# Reshaping an antibody interface against a CPCC domain protein

The target is a bacterial cysteine-rich CPCC domain-containing protein, and the binder is an antibody Fv. All structures and binding changes here are computed rather than measured, reflecting how a structure prediction model judges each variant's interface.

Target sequence: MMKKGEYLCPCCMNYSLSTEREYEVCSICGWEDDPVQFDDPDFYGGANQMSLNDARKCFEKYTNINCKKIKA

Starting design: VH: EVQLVESGGGLVQPGRSLRLSCTASGFTFSDYPMSWVRQAPGKGLEWVAEIRNLILNYHTEYAESVKGRFTISRDDSKSIVYLQMNSLRTEDTALYYCTRVSQLKAKRGKEHSLAMDVWGKGTTVTVSS VL: DIQMTQSPSSVSASVGDRVTITCRASQSIYYFLNWYQQKPGKAPKLLIYAASSLQSGVPSRFSGSGSGTDFTLTISSLQPEDFASYFCQQAYKPPFTFGGGTKVEME

Modelled complex:
Amino acid sequence: MMKKGEYLCPCCMNYSLSTEREYEVCSICGWEDDPVQFDDPDFYGGANQMSLNDARKCFEKYTNINCKKIKA
Amino acid sequence: EVQLVESGGGLVQPGRSLRLSCTASGFTFSDYPMSWVRQAPGKGLEWVAEIRNLILNYHTEYAESVKGRFTISRDDSKSIVYLQMNSLRTEDTALYYCTRVSQLKAKRGKEHSLAMDVWGKGTTVTVSS
Amino acid sequence: DIQMTQSPSSVSASVGDRVTITCRASQSIYYFLNWYQQKPGKAPKLLIYAASSLQSGVPSRFSGSGSGTDFTLTISSLQPEDFASYFCQQAYKPPFTFGGGTKVEME
Repeated sequence: MMKKGEYLCPCCMNYSLSTEREYEVCSICGWEDDPVQFDDPDFYGGANQMSLNDARKCFEKYTNINCKKIKA
Repeated sequence: EVQLVESGGGLVQPGRSLRLSCTASGFTFSDYPMSWVRQAPGKGLEWVAEIRNLILNYHTEYAESVKGRFTISRDDSKSIVYLQMNSLRTEDTALYYCTRVSQLKAKRGKEHSLAMDVWGKGTTVTVSS
Repeated sequence: DIQMTQSPSSVSASVGDRVTITCRASQSIYYFLNWYQQKPGKAPKLLIYAASSLQSGVPSRFSGSGSGTDFTLTISSLQPEDFASYFCQQAYKPPFTFGGGTKVEME
């Protein structure tokens, strides 16, 4: 989805990407736009430390831009 | 130096239990998934189990051959991963390796993949009557 | 489960030979394939990850190729230290299964 020349980040749903499927890092939530993780939202072995679905849940719960670095 | 040291192997009878330990050093243990891989004498490698780190809620996965009998766990405060092996069978006889799973960036392009980049020397489990 | 079929199971070769090992997955694993080397009495060592990326310290005579279901490890000019067993592993979905292995031995 594109609006005003920007693409939707699949994790936080903000129009924060200048490209699609090119491993661009979202400036808002920190998600790296890995095309395999986009196509398979439960896949965790790509560029991010969690799956897209896990990152979506993390962003919803904490509403912060760096859920993939949450540590105990 | 990055190191993984397994212990706890031995000779046990079928139906008994054994717990393997793997002590990690030289890296931030809590940042990495960990796994166990085994190798029967003269045979190939068999993936056994994986435990993910805290960011992935310590999720575990098992090979079908050990599901329900083996339990992988970890103690991040001690940098140890465990394999509890119950109801042991002669087919479980193997050298058991502890491995670190790392997210590695491809040399060309921007792809990443998980791989076992650190291995221990293994600990031997022999299940025999 | 994703089955990994590795061939050949063994190869006899001489120093200087080009050696090719293949690995086939029962379903697409994209590029999530690793290659490991194991010398007798030693733990396995990561050679290649993501189908074609050489791990640090691995000589350039090793190369990997393929995507989807068919993958190849090539040793362009076999050296004495390359006589070992080689294993592929899919890294896409658990269980993260290995191929059956290929033993490269001196002719």

Binder residues carry the prefix H: for the heavy chain or L: for the light chain, and target residues have no prefix. Numbering runs sequentially along each chain.

The starting design sits over a target loop running from F43 to M50. H:E50 hydrogen bonds to Y44, whose ring is surrounded by H:R52, H:L56, H:L114 and L:F96. In CDR-H3, H:Q103 hydrogen bonds to the backbone of G46, A47 and N48, H:H112 lies against G46 and A47, and H:K110 rests on Y23. H:I55 reaches M50, K68 and K69. On the light-chain side, L:Y30 and L:F32 cover V36, L:F32 and L:Y92 meet F43, and L:Y92 hydrogen bonds to D40.

Trial 1. H:H112K + L:F32I outperforms the starting design in silico by a wide margin. The lysine stays against A47, gives up the histidine's contact with G46 and forms a salt bridge with E32, which suits its long, positively charged side chain. The smaller L:I32 keeps F43 but leaves V36, which L:Y31 takes over. H:N53 gains a hydrogen bond to Q49, while H:Q103 loses its bond to N48. The charge pairing, the light-chain repacking or both could explain the gain. This variant becomes the current lead.

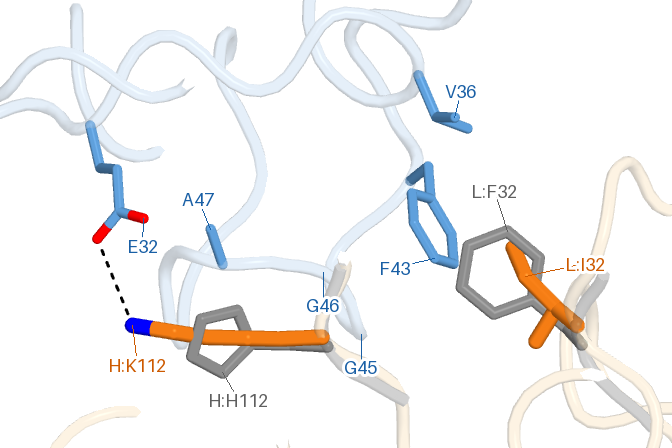
H:H112K + L:F32I near E32, V36, F43 and A47, with old side chains in gray, new ones in orange and target residues in blue. Dashes in these pictures mark polar contacts in a single prediction; the discussion ignores those that don't recur across predictions.

Trial 2. H:E111K + H:L114D is a large predicted loss against the current lead. Position H:111 only grazes Y23 with either charge. H:L114 lies against Y44 and G45, whereas aspartate leaves the ring and hardly reaches the glycine. The hydrogen bonds from H:R52 to Y44 and from H:N53 to Q49 also disappear. A likely cost is placing a short, strongly hydrated carboxylate where a nonpolar side chain covered an aromatic ring. The lead is unchanged.

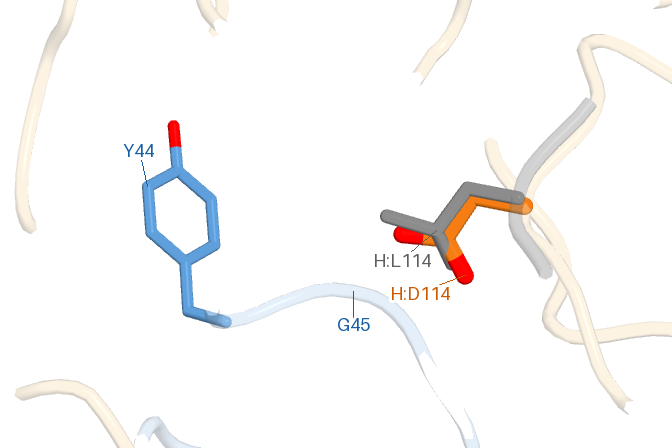
H:L114D beside target residues Y44 and G45.

Trial 3. H:L56F + L:I32L is predicted to weaken binding. Leucine at H:56 spans Y44 and M50, but phenylalanine meets Q49 and M50 instead, and H:R52 moves its hydrogen bond from Y44 to the Q49 backbone. L:L32 contacts F43 just as isoleucine does. The bulkier ring may draw CDR-H2 away from Y44, although the altered branching at L:32 could also matter. Neither substitution is kept.

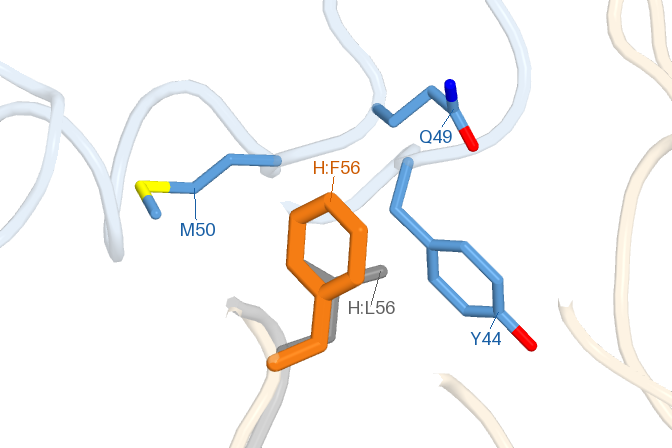
H:L56F with target residues Y44, Q49 and M50.

Trial 4. H:R52K + H:Q103G + L:Y31F is expected to hurt considerably. Lysine still lies along Y44 but lacks the arginine's hydrogen bond, and H:E50 loses its own bond to that tyrosine. Glycine at H:103 has no side chain to reach the backbone of G46 and A47. L:F31 preserves the contact with V36, so the missing heavy-chain polar contacts are the likelier cause. The current lead stands.

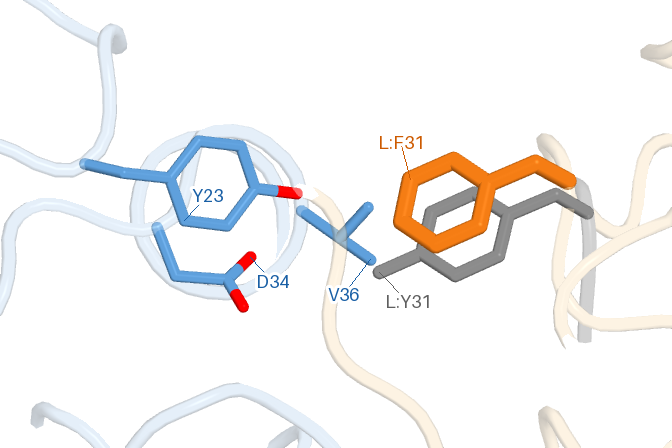
L:Y31F with target residues Y23, D34 and V36.

Trial 5. H:K112H + H:S113H + H:L114N markedly underperforms in silico and is set aside. In the current lead, this stretch pairs with E32 and covers Y44, G45 and A47. The variant cannot be placed reliably on the target, so its contacts are unknown. On chemical grounds, giving up a positive charge and a nonpolar side chain while enlarging the residue between them could unsettle CDR-H3.

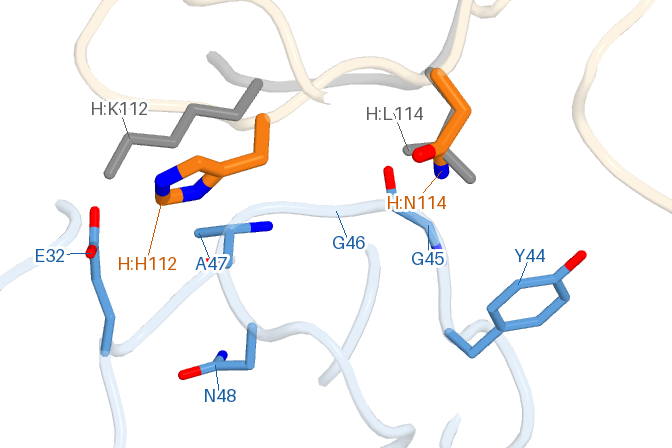
H:K112H + H:L114N laid onto the earlier design's pose, near E32 and the stretch from Y44 to N48.

Trial 6. H:R52I + H:K112Y gives a predicted loss. Isoleucine cannot supply the arginine's hydrogen bond and only brushes Y44. H:Y112 replaces the salt bridge to E32 with a hydrogen bond and spreads across Y23, E32, G46 and A47, while H:Q103 gains bonds to N48 and Q49. A broader footprint evidently does not guarantee a better design; here it may fail to repay the lost charge pair or the looser hold on Y44. The lead stays.

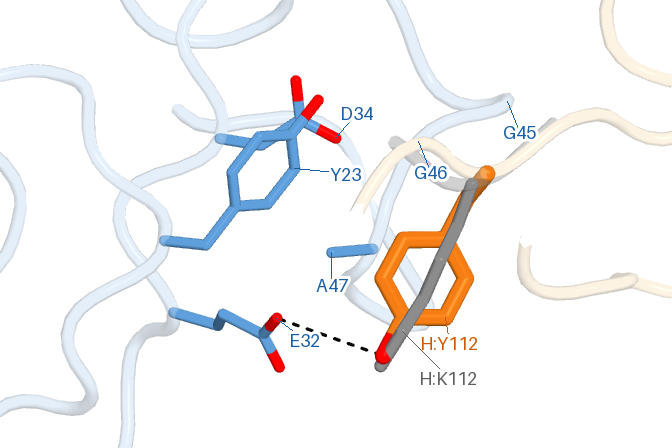
H:K112Y among target residues Y23, E32, G46 and A47.

Trial 7. H:L114I + L:Y30W is predicted to weaken binding sharply. Tryptophan keeps V36 and extends to D39. Isoleucine at H:114 keeps G45 but loses Y44, and H:K110 drops its hydrogen bond to the E22 backbone. Isoleucine is as nonpolar as leucine but branches closer to the backbone. Together with trial 2, this suggests that H:114 needs the shape to reach Y44, though the tryptophan may share the blame. Both are discarded.

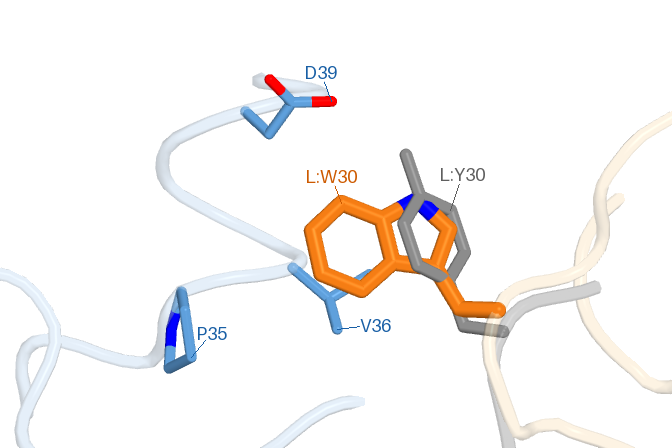
L:Y30W beside target residues P35, V36 and D39.

Trial 8. With H:I55Q + H:K110L + L:Y92H, the predicted loss is large. Position H:55 makes only glancing contact before and after, and L:H92 reproduces the tyrosine's contacts with D40 and F43. Leucine at H:110 still rests on Y23 but has no amine to offer the E22 backbone. That missing bond, along with the one from H:N53 to Q49, may contribute, but the contacts explain the size of the loss poorly. The lead is retained.

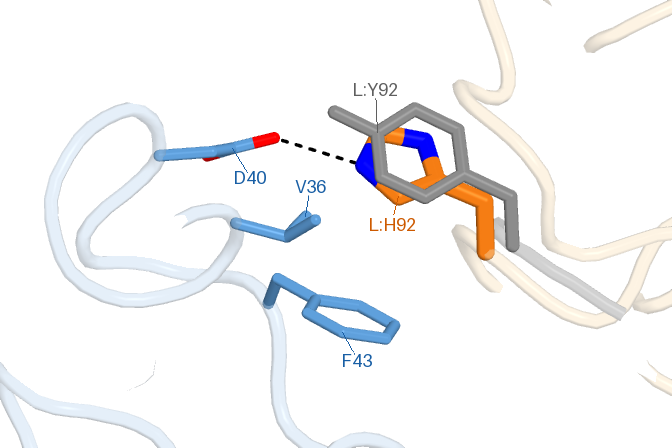
L:Y92H with target residues V36, D40 and F43.

Trial 9. H:E111W + H:S113T falls far behind the current lead in silico and is dropped. Tryptophan settles against Y23, which the glutamate only skims, and threonine remains as marginal to G45 as serine. Elsewhere, H:R52 and H:N53 lose their hydrogen bonds to Y44 and Q49. Added bulk in CDR-H3 might disturb how the neighboring loop sits, but the local contacts offer no clear cause.

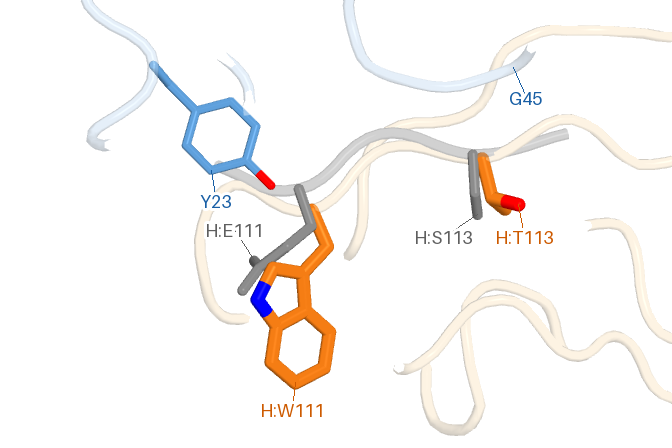
H:E111W + H:S113T near target residues Y23 and G45.

Trial 10. H:K110R + L:I32A is expected to hurt binding substantially. Arginine keeps the lysine's contacts and adds a salt bridge with E22, and alanine still touches F43. However, the binder shifts on the target: L:Y31 moves from V36 to F43, and H:E50 loses its hydrogen bond to Y44. Shrinking L:32 may leave a gap that the interface rearranges to fill, at a cost the new salt bridge does not cover. The lead holds.

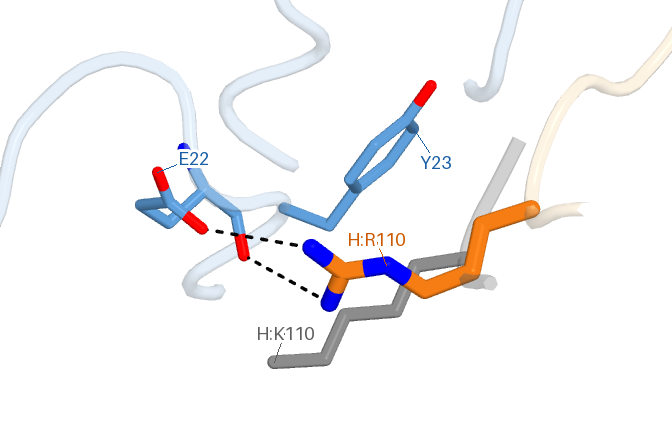
H:K110R beside target residues E22 and Y23.

Trial 11. H:R52K + L:A91I underperforms in silico. Either residue at L:91 sits at the fringe of F43. As in trial 4, H:K52 touches Y44 without hydrogen bonding to it, and the H:E50 bond goes too; this time L:F96 also leaves the ring. The repetition suggests that arginine's broad guanidinium group organizes the pocket around Y44 in a way lysine cannot. The pair is not carried forward.

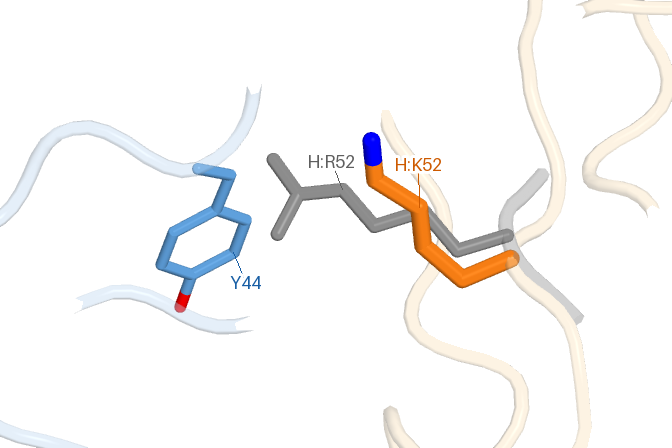
H:R52K next to target residue Y44.

Trial 12. H:K110Y + L:Y30Q brings a steep predicted loss, leaving the current lead in place. The substitutions remove the lysine that engages E22 and Y23 and the aromatic ring that covers V36. No dependable binding arrangement emerges for the variant, so it is only an inference that it suffers from weakening these separate edges of the interface together.

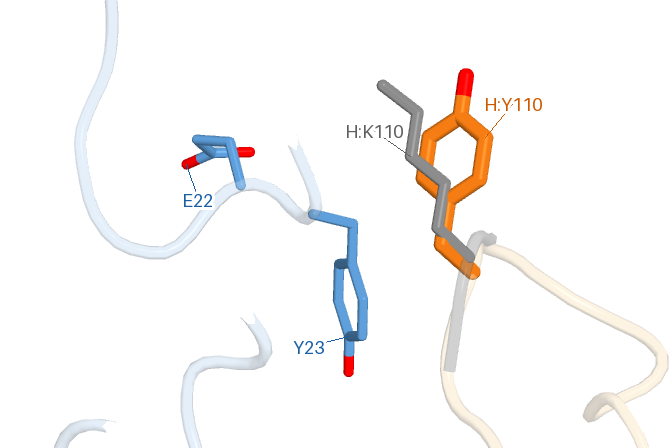
H:K110Y with target residues E22 and Y23.

Trial 13. H:L56Y + L:Y92N is predicted to weaken binding greatly. In the current lead, H:L56 fits against Y44 and M50, and L:Y92 engages D40 and F43. The variant's placement is too uncertain to read new contacts from. An aromatic ring may be too bulky at H:56, consistent with trial 3, and asparagine offers little nonpolar surface for F43. Neither is adopted.

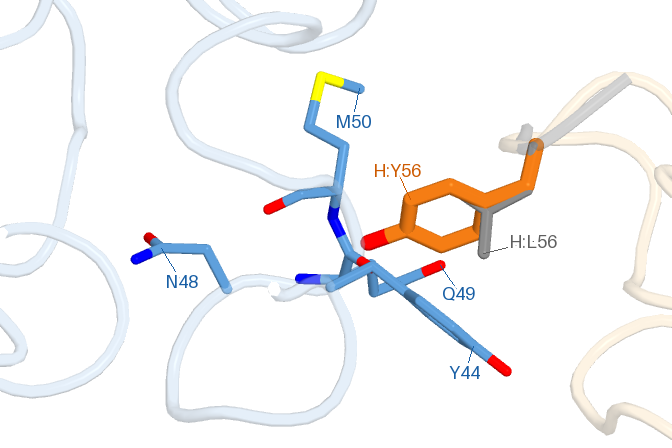
H:L56Y laid onto the earlier design's pose, near Y44, N48, Q49 and M50.

Trial 14. H:A106R + H:E111Q + L:Y92L is predicted to strengthen binding. Leucine keeps the contact with F43 and gives up the tyrosine's hydrogen bond to D40. Position H:106 has no stable target contact in either form, and H:111 still only skims Y23. Elsewhere, packing increases between H:E50 and Y44, H:Q103 and G45, and H:K112 and G46. The hydrogen bonds from H:R52 to Y44, H:N53 to Q49 and H:Q103 to A47 vanish, so these appear dispensable. A closer fit on the target loop may be responsible, or a more positive CDR-H3 may suit this acidic target. All three substitutions enter the current lead.

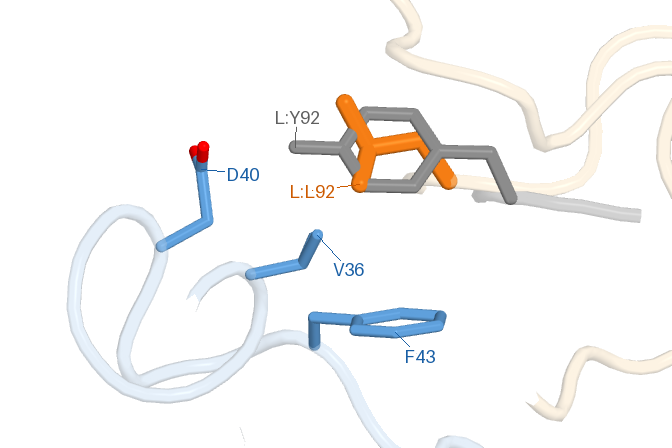
L:Y92L with target residues V36, D40 and F43.

Trial 15. H:Q103N + H:K112H + L:L92Y is expected to hurt relative to the new lead. The shorter asparagine keeps the backbone bond to G46 but no longer lies against G45. Histidine covers G46 and A47 just as the lysine does, whose salt bridge to E32 is not evident in this lead. L:Y92 regains its bond to D40 while L:Y30 loses one to the same residue. H:S113 also loses a backbone hydrogen bond with G45, and H:E50 its packing against Y44, so a looser fit along that loop is a plausible cause. The variant is not kept.

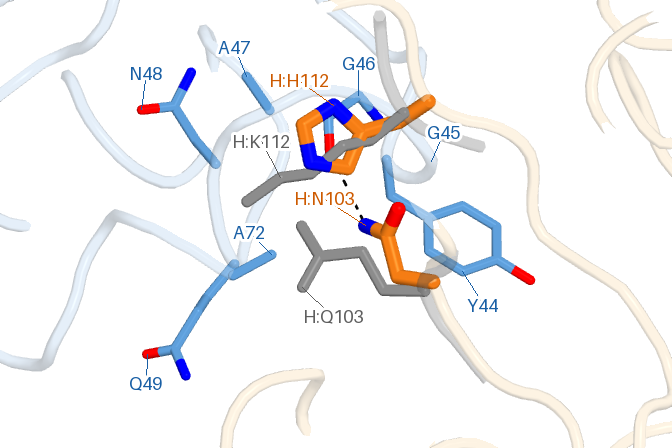
H:Q103N + H:K112H along the target stretch from Y44 to Q49.

The best design overall comes from trial 14 and carries H:A106R + H:E111Q + H:H112K + L:F32I + L:Y92L. It far outperforms the starting design in silico, and its interface is predicted with moderate confidence.

Final design: VH: EVQLVESGGGLVQPGRSLRLSCTASGFTFSDYPMSWVRQAPGKGLEWVAEIRNLILNYHTEYAESVKGRFTISRDDSKSIVYLQMNSLRTEDTALYYCTRVSQLKRKRGKQKSLAMDVWGKGTTVTVSS VL: DIQMTQSPSSVSASVGDRVTITCRASQSIYYILNWYQQKPGKAPKLLIYAASSLQSGVPSRFSGSGSGTDFTLTISSLQPEDFASYFCQQALKPPFTFGGGTKVEME

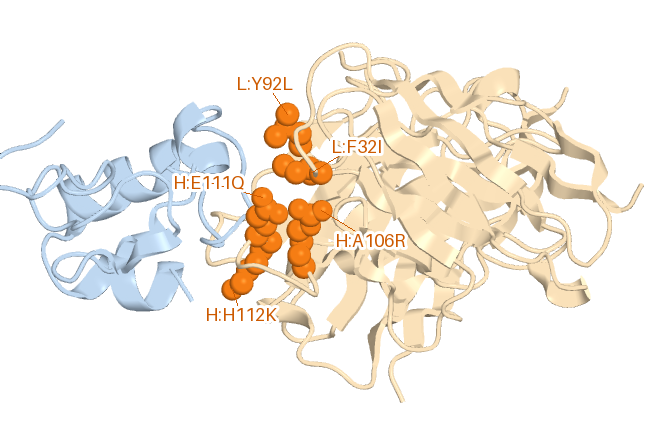
The final complex, with the target in pale blue, the binder in pale orange and side chains that differ from the start as orange spheres.

Because every trial combines substitutions, preferences at single positions remain inferences. Above all, the predictions favor a binder that encloses Y44 and follows the glycine-rich stretch after it. Around Y44, that means glutamate at H:50 for hydrogen bonding, arginine at H:52, and leucines at H:56 and H:114 for nonpolar cover. G45 through A47 offer mostly backbone, which suits the reach of glutamine at H:103, the main chain of H:S113 and a flexible lysine at H:112 that can also approach E32. At the edges, the predictions favor lysine at H:110 over Y23, tyrosine at L:30 against V36 and D40, and the medium-sized aliphatic L:I32 and L:L92 against F43.

They disfavor designs that replace H:R52 or H:K110, put an aromatic ring at H:56, shorten H:Q103, shrink L:32 to alanine, or give H:114 a polar or differently branched side chain. Extra contacts at the rim are not expected to help when they come with a poorer fit around Y44.